A phenylalanine near the N-terminus of the target, a prephenylalanine-pathway protein from Gammaproteobacteria annotated as containing a prephenate dehydratase domain, marks a largely nonpolar site formed mainly by two helices. A 90-residue minibinder lies across it. All structures and binding outcomes here are computed predictions, with no experimental measurements behind them.

Target sequence: MENNFAFWLRSLESVNSIATLGPKGTSSEAAAEFLASLMGRNLEIKLFDSFEQACSHTEQYNHSVLLVANAYRDVDYFYMNPCINLAGSFHYSPPYYYICCESVEKACHRLKLKKRITISTHRAPSSRLHDMIESLKKSGWEFDLSRTEIVYTESTSEAAKAVKNGISDFCLINEYAADLYQLDVISNPLIIEMVWTVFVKTNPQSKEHKHCQLRSVQL

Starting binder sequence: SLKRKLMFEIGVLKQLAPEFVELYENGEQKSEDFLYLYRLVGQAVEIIGEVLYGKASKGENYAAYLSPEEQELYREMAELIERVKRELGQ

Backbone model:
């Protein structure tokens, strides 16, 4: 079997932690929790400021794996990194995405004043904002795209925090973050199927150029 | 939350059931791969059963969160796990 779950999951039996992008409330954290469930064990989930920092951790610790969203803009960095190997991948649809605000009443008032509006979002779901806003307009929301600024954040949790702290008016975040930060959901759900990839530290016994030699993998 | 735990474990069944069933149908019940999946699928079935019928649910109808197809998947995997348990003498 080409994608044998038993084979690659069994290769992870000694793993005790999953390193991925934080902070709490991110799609990456949810995917890591799902991976732990898929592995049938309670694993420590270690959250880092970037996938690259999570990767540095994995390069140092045999018992940690790196979890990366395959849609990450720089994911090829990990495929090309000789210090890690692809262990496996899985499909996981993170909790549904929504456009959220701190208060529906305040958000409606801001829109009626026709001020510039800010929407915070991670880059990954951001291409879907236009259609979601158009759907909200059909429901009676007074969005004006010419007066709307998109503010990119490093995580879904940062987007939620920006709204909670009054820095942005709206955010595009997943259901997990909406619940965690107690934000009001105003849109219909956006459902995104995603591929998640798992990398492990390279076995130091590998051949020529020992510790960092990649296996043959075609992109 | 119990809903979140339920949805994760049904997801585990969705991911692992095809390989688990294939290995069973191919007579691979003694292979390391099969026995590994038997443990994982069995754990998922047990957790789902506890959410649906256990005391922690406090009578809430968690089955309503599952599609008919997901409910059928659970029942099919629960039945297969019991069949394998009998075949292994457990």
């Amino acid at each position: 079997m080409e994608n044998n779950f038993a084979f690659w999951l069994r290769s992870l039996e000694s793993v005790n932690s999953i390193a991925t992008l934080g902070p709490k409330g991110t799609s990456s954290e949810a995917a890591a929790e799902f991976l732990a469930s898929l592995m049938g064990r309670n694993l420590e989930i270690k959250l880092f400021d970037s996938f690259e920092q999570a990767c540095s951790h994995t390069e140092q610790y045999n018992h940690s794996v790196l979890l990366v969203a395959n849609a990450y803009r720089d994911v090829d960095y990990f495929y090309m990194n000789p210090c890690i190997n692809l262990a496996g991948s899985f499909h996981y649809s993170p909790p549904y995405y929504y456009i959220c605000c701190e208060s529906v009443e305040k958000a409606c008032h801001r829109l009626k004043l026709k001020k510039r509006i800010t929407i915070s979002t991670h880059r990954a779901p951001s291409s879907r904002l236009h259609d979601m806003i158009e759907s909200l307009k059909k429901s009676g929301w007074e969005f004006d795209l010419s007066r709307t600024e998109i503010v990119y954040t490093e995580s879904t949790s940062e987007a939620a925090k920006a709204v909670k702290n009054g820095i942005s008016d709206f955010c595009l975040i997943n259901e997990y973050a909406a619940d965690l930060y107690q934000l009001d959901v105003i849109s219909n759900p956006l459902i995104i199927e995603m591929v998640w990839t798992v990398f492990v530290k390279t076995n130091p016994q590998s051949k020529e150029h020992k510790h960092c030699q990649l296996r043959s993998v075609q992109l | 939350s119990l809903k979140r735990k339920l949805m994760f474990e049904i997801g585990v069944l969705k991911q692992l059931a095809p390989e688990f069933v294939e290995l069973y149908e191919n007579g691979e019940q003694k292979s390391e791969d099969f026995l590994y999946l038997y443990r994982l699928v069995g754990q998922a079935v047990e957790i789902i059963g506890e959410v649906l019928y256990g005391k922690a649910s406090k009578g809430e109808n968690y089955a309503a969160y599952l599609s008919p197809e997901e409910q059928e998947l659970y029942r099919e995997m629960a039945e297969l796990i019991e069949r394998v348990k009998r075949e292994l003498g457990q």

On binder helix 1, Phe8, Val12, Gln15 and Leu16 cover the patch around target Phe5, Phe34 and Leu38. Binder Arg4 forms a salt bridge with target Glu33, and binder Glu19 hydrogen-bonds to the target backbone. On helix 2, Glu32 and Asp33 pair with target Arg10, while Tyr36 and Leu37 rest against target Ala6. Each design carries one swap and is compared with the baseline, the best design so far, which is initially the starting binder.

Swapped into the baseline, E19K is predicted to impair binding. The original glutamate lies against target Asn4 and hydrogen-bonds to the backbone of Phe5 and Ala6, where a target helix begins. Lysine exchanges these contacts for a backbone bond to target Asn3, and binder Tyr36 loses target Ala6. The exposed amides at the start of a helix probably suit a carboxylate better than a cation.

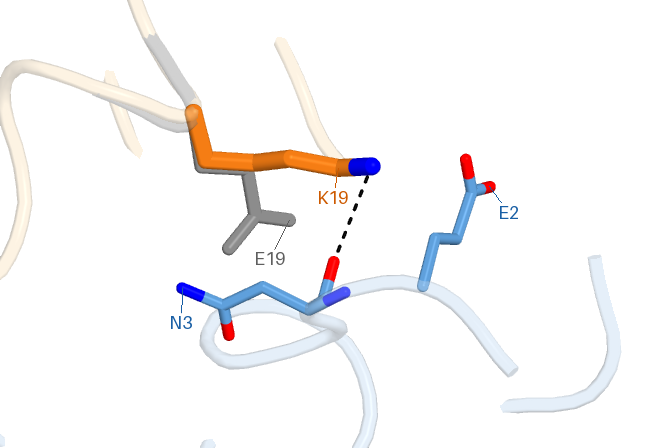
E19K near target Glu2 and Asn3, with the old binder laid onto the new pose, the old side chain in gray, the new in orange and target residues in blue. Only one of the repeated predictions is pictured each time, with dashes for its possible hydrogen bonds; some don't hold up in repeat predictions, and the text doesn't count them.

If E19S is made, the binder is expected to bind far worse. No reliable complex emerges, so there are no new contacts to inspect. Serine is polar, but it is uncharged and may be too short to reach the target backbone that glutamate engages.

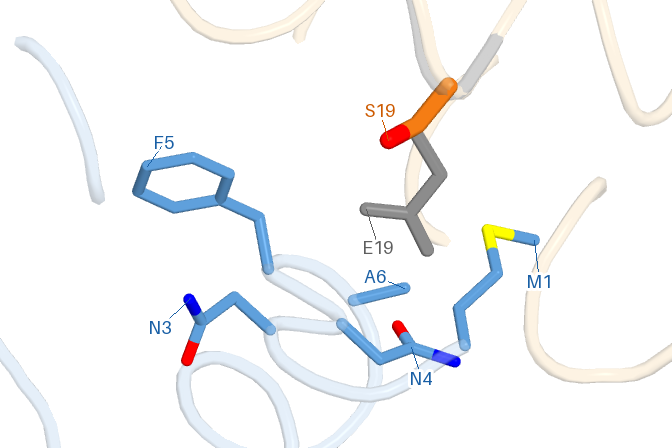
E19S laid onto the earlier pose, beside target Asn4, Phe5 and Ala6.

For predicted binding, Y36L is harmful. The helix 2 tyrosine touches target Ala6, Leu9 and Arg10 and hydrogen-bonds to the Leu9 backbone. Leucine retains Ala6 and Arg10 but gives up Leu9, suggesting that it lacks the reach of the ring. Binder Gln15 also loses its bond to the backbone of target His91.

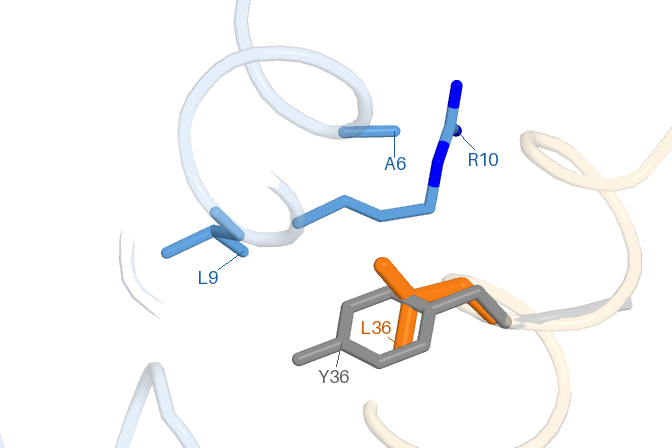
Y36L with target Ala6, Leu9 and Arg10, the old binder superimposed on the new pose.

Introduced into the baseline, Q15F weakens modelled binding. Like the glutamine on helix 1, the ring meets target Phe5, Phe34 and Leu38, and it adds Phe90, but it cannot hydrogen-bond to the His91 backbone. Binder Phe8 also parts from target Tyr92, and binder Leu16 from target Phe5. The added nonpolar surface apparently fails to repay these losses.

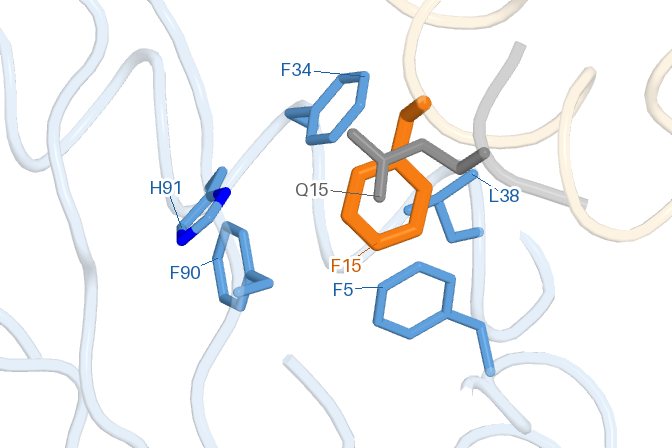
Q15F among target Phe5, Phe34, Leu38, Phe90 and His91.

With L16W, the binder is predicted to bind far worse. The helix 1 leucine fits against target Phe5 and Leu38, whereas the tryptophan design cannot be placed with confidence. A plausible reading is that the indole is too bulky for this central position.

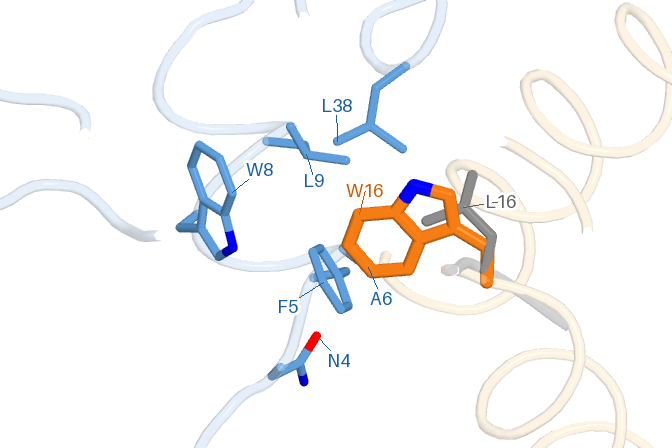
L16W laid onto the earlier pose, near target Phe5, Trp8, Leu9 and Leu38.

For computed binding, E19I is very damaging. The binder finds no dependable orientation on the target. Isoleucine has no polar group to replace glutamate's bonds to the backbone of target Phe5 and Ala6, which probably contributes to the loss.

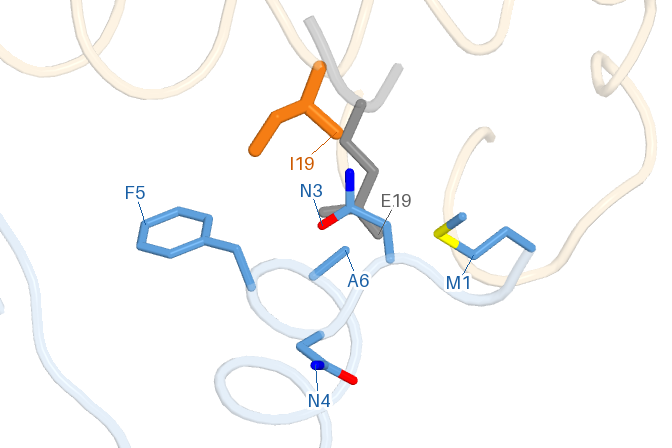
E19I beside target Asn3, Asn4, Phe5 and Ala6.

Swapped into the baseline, L40F lowers predicted binding. The helix 2 leucine only grazes target Leu9, Leu38, Met39 and Gly40, while phenylalanine settles against Leu38. New contacts appear elsewhere, including a bond from binder Tyr36 to the target Leu38 backbone. However, binder Arg4, Phe8 and Val12 lose target Glu33, Tyr92 and Ser37, respectively, so the larger ring may unsettle helix 1.

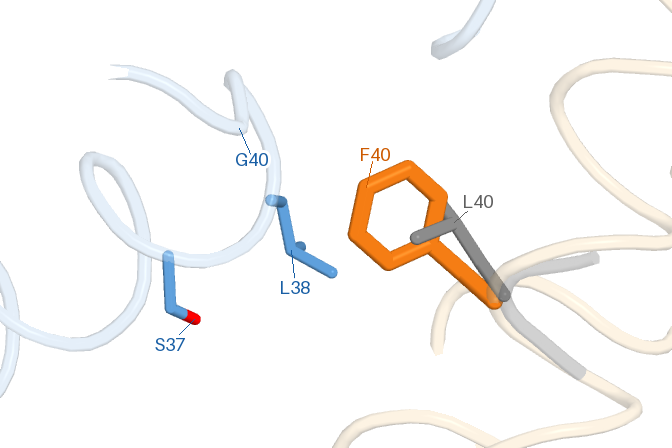
L40F with target Ser37, Leu38 and Gly40, the old binder laid onto the new pose.

If Y36N is made, binding is expected to be much weaker. The modelled placement is too uncertain to yield contacts. Asparagine, being small and polar, presumably cannot cover target Ala6, Leu9 and Arg10 as tyrosine does, which fits the milder loss with nonpolar leucine.

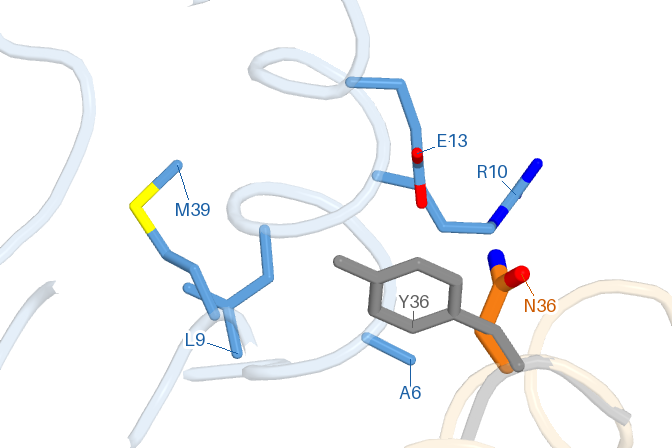
Y36N superimposed on the earlier pose, with target Ala6, Leu9, Arg10, Glu13 and Met39.

For predicted binding, E19F is detrimental. The ring leans on target Asn3 and Phe5 but makes none of glutamate's backbone bonds, and binder Tyr36 loses target Ala6. Phenylalanine and lysine both find substitute contacts, which may be why they cost less than serine or isoleucine.

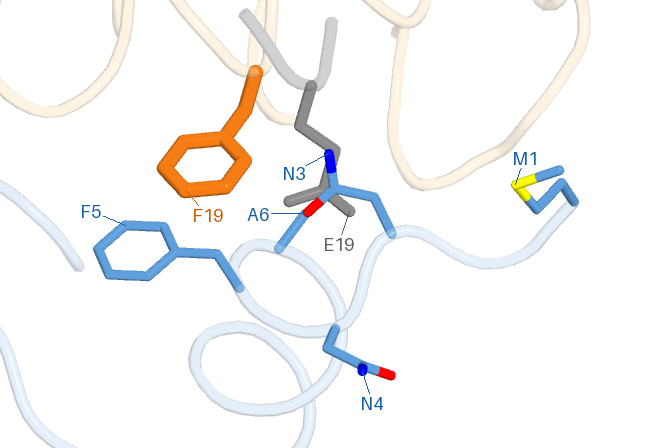
E19F next to target Asn3, Asn4, Phe5 and Ala6.

Placed in the baseline, L16I leaves predicted binding about the same. Isoleucine keeps target Phe5 but not Leu38, and binder Phe8 and Gln15 both lose target Phe34. The contacts do not explain this tolerance, though the contrast with tryptophan suggests that size matters more than branching. The baseline keeps leucine.

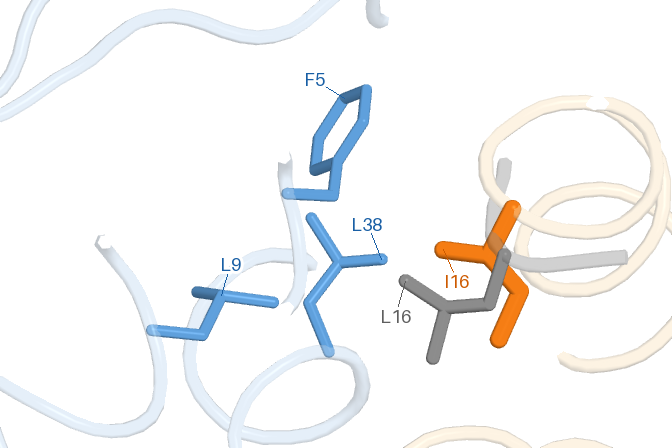
L16I with target Phe5, Leu9 and Leu38.

Given L37I, the binder is computed to bind worse. Either side chain on helix 2 touches target Ala6, so the differences lie elsewhere. Binder Lys3, Met7 and Gln15 gain target Asp179, Tyr96 and Phe90, respectively, but Val12 loses target Ser37 and Gln15 loses target Phe34 and Leu38. Branching close to the backbone may nudge the binder away from the central patch.

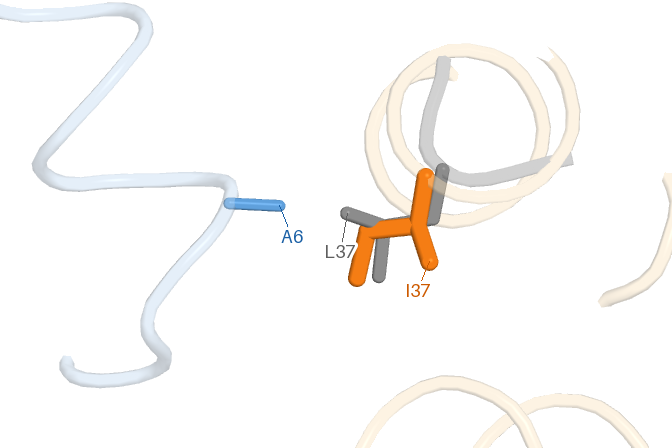
L37I beside target Ala6, with the old binder laid onto the new pose.

For modelled binding, V12S is harmful. Valine on helix 1 sits against target Ser37 and Leu38, whereas serine only skims Phe34 and Leu38. The binder shifts, and its Gln15 loses target Leu38. New salt bridges from binder Lys3 and Lys14 to target Asp179 and Glu193 seem unable to make up for the lost nonpolar packing.

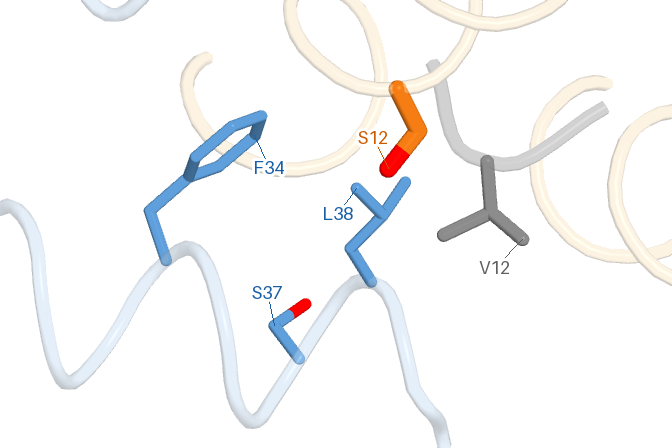
V12S near target Phe34, Ser37 and Leu38.

Swapped into the baseline, A44K boosts predicted binding. Alanine on helix 2 makes no consistent contact, but the much longer lysine hydrogen-bonds to both the backbone and the side chain of target Ser37. Binder Glu9 also bonds to that serine, and binder Val12 gains target Phe34. These additions appear to outweigh the loss of binder Arg4's salt bridge to target Glu33 and of binder Gln15's contact with target Leu38. This design becomes the baseline.

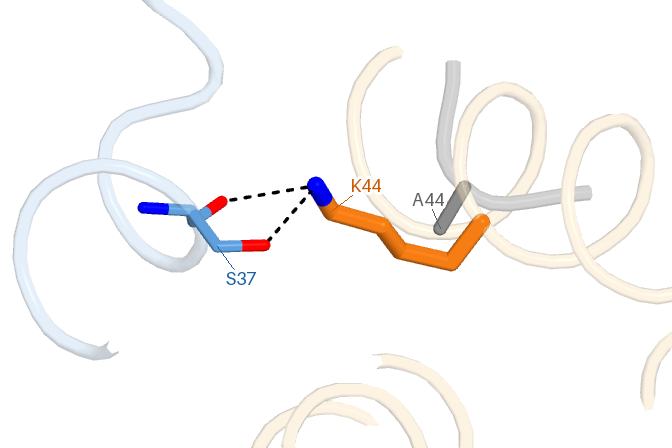
A44K beside target Ser37.

If Y36F is made, the binder is expected to bind about equally well. Both rings cover target Ala6, Leu9 and Arg10, and in this baseline the tyrosine shows no hydrogen bond to lose. Together with the leucine and asparagine designs, this suggests that the ring matters more than its hydroxyl. Tyrosine is retained.

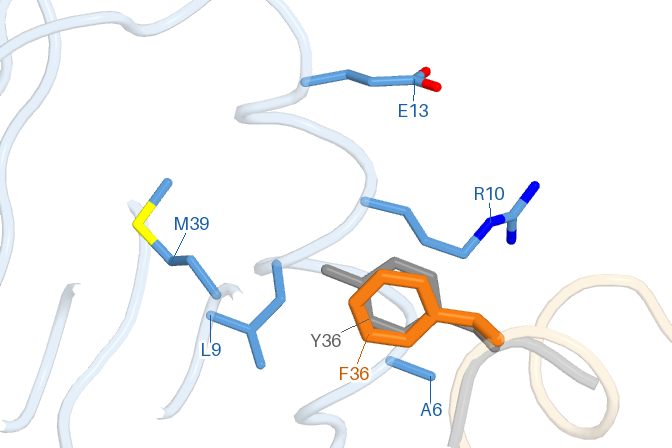
Y36F among target Ala6, Leu9, Arg10, Glu13 and Met39.

For predicted binding, V12I is unfavorable. Isoleucine meets target Phe34, Ser37 and Leu38 just as valine does, so the contacts offer no explanation. Since serine also fares worse, the position may call for a nonpolar group with little room for an extra carbon.

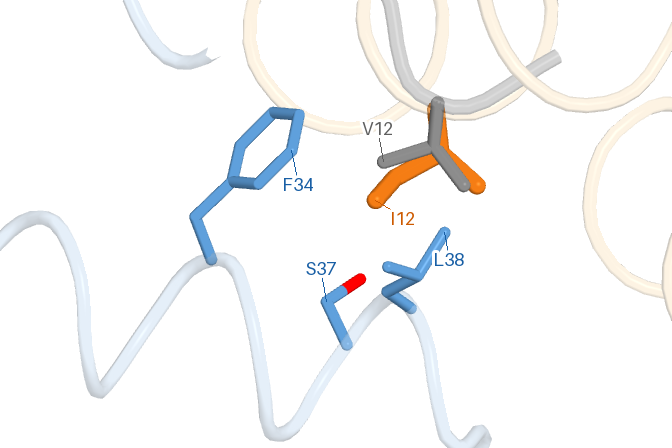
V12I with target Phe34, Ser37 and Leu38.

Introduced into the baseline, F8R improves computed binding. Arginine on helix 1 lies along target Glu33, Phe34 and Ser37, as phenylalanine does in the baseline, and binder Gln43 gains contact with target Gly40. The long side chain may preserve packing while bringing positive charge near Glu33, although no salt bridge is seen and the cause remains uncertain. F8R joins A44K in the baseline.

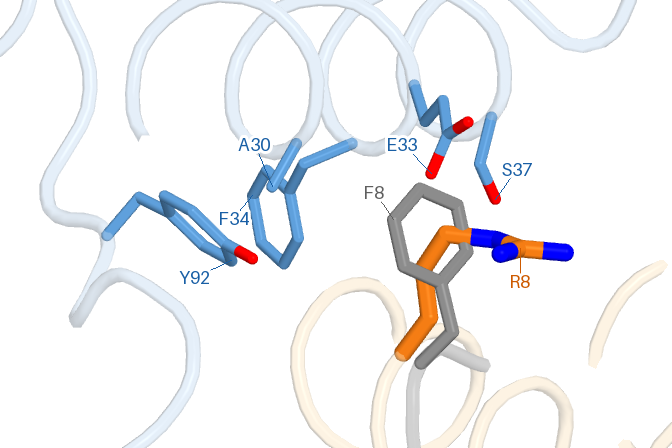
F8R among target Ala30, Glu33, Phe34, Ser37 and Tyr92.

With E9H, the binder is predicted to bind worse. Histidine on helix 1 keeps glutamate's hydrogen bond to target Ser37, and binder Arg8 even gains a salt bridge to target Glu33, so the contacts do not account for the decline. The glutamate's charge may help to balance binder Arg8 and Lys44 nearby.

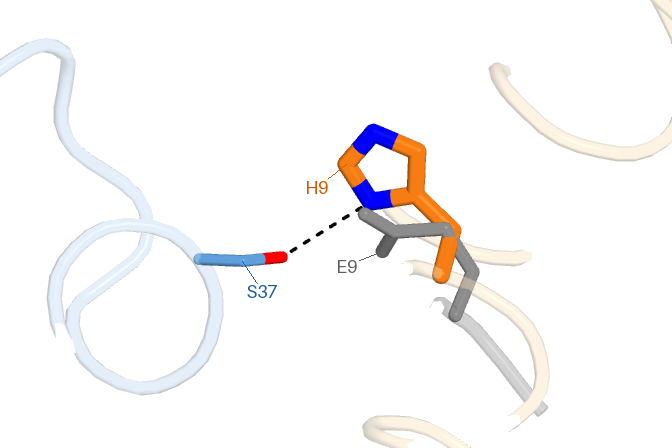
E9H beside target Ser37.

The best design overall is F8R/A44K, which is predicted to bind far better than the starting binder and has a confidently modelled interface.

Final binder sequence: SLKRKLMREIGVLKQLAPEFVELYENGEQKSEDFLYLYRLVGQKVEIIGEVLYGKASKGENYAAYLSPEEQELYREMAELIERVKRELGQ

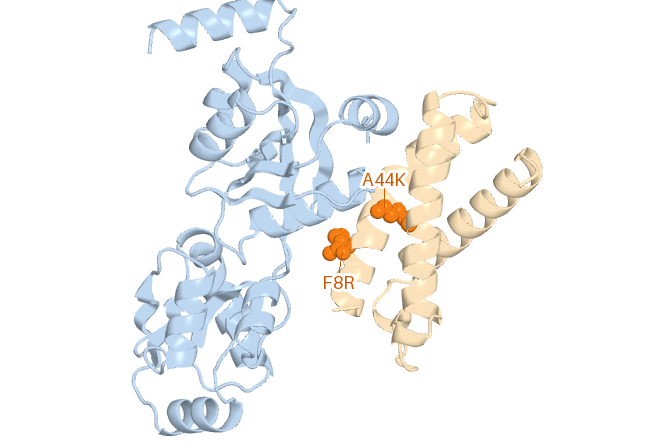
The whole final complex, with the target in pale blue, the binder in pale orange and the F8R/A44K side chains as orange spheres.

The predictions favor a binder that covers target Phe5, Phe34 and Leu38 with modestly sized side chains: valine at binder position 12, leucine or isoleucine at 16, and at 15 a glutamine that also bonds to the target His91 backbone. Position 19 is best served by glutamate, which caps the target helix at Phe5 and Ala6. Position 36 needs an aromatic ring over target Ala6, Leu9 and Arg10, and leucine is preferred at 37 and 40. Binder Glu32 and Asp33 pair with target Arg10 in both the starting and final designs, though no swap tests them.

Around target Glu33 and Ser37, the predictions favor long, charged side chains on the binder, namely arginine at 8, glutamate at 9 and lysine at 44. They disfavor replacing the glutamate at 19, removing the ring at 36, placing serine at 12, or adding bulk at 12, 15, 16 or 40. They also favor preserving the central packing over trading it for new salt bridges at the periphery.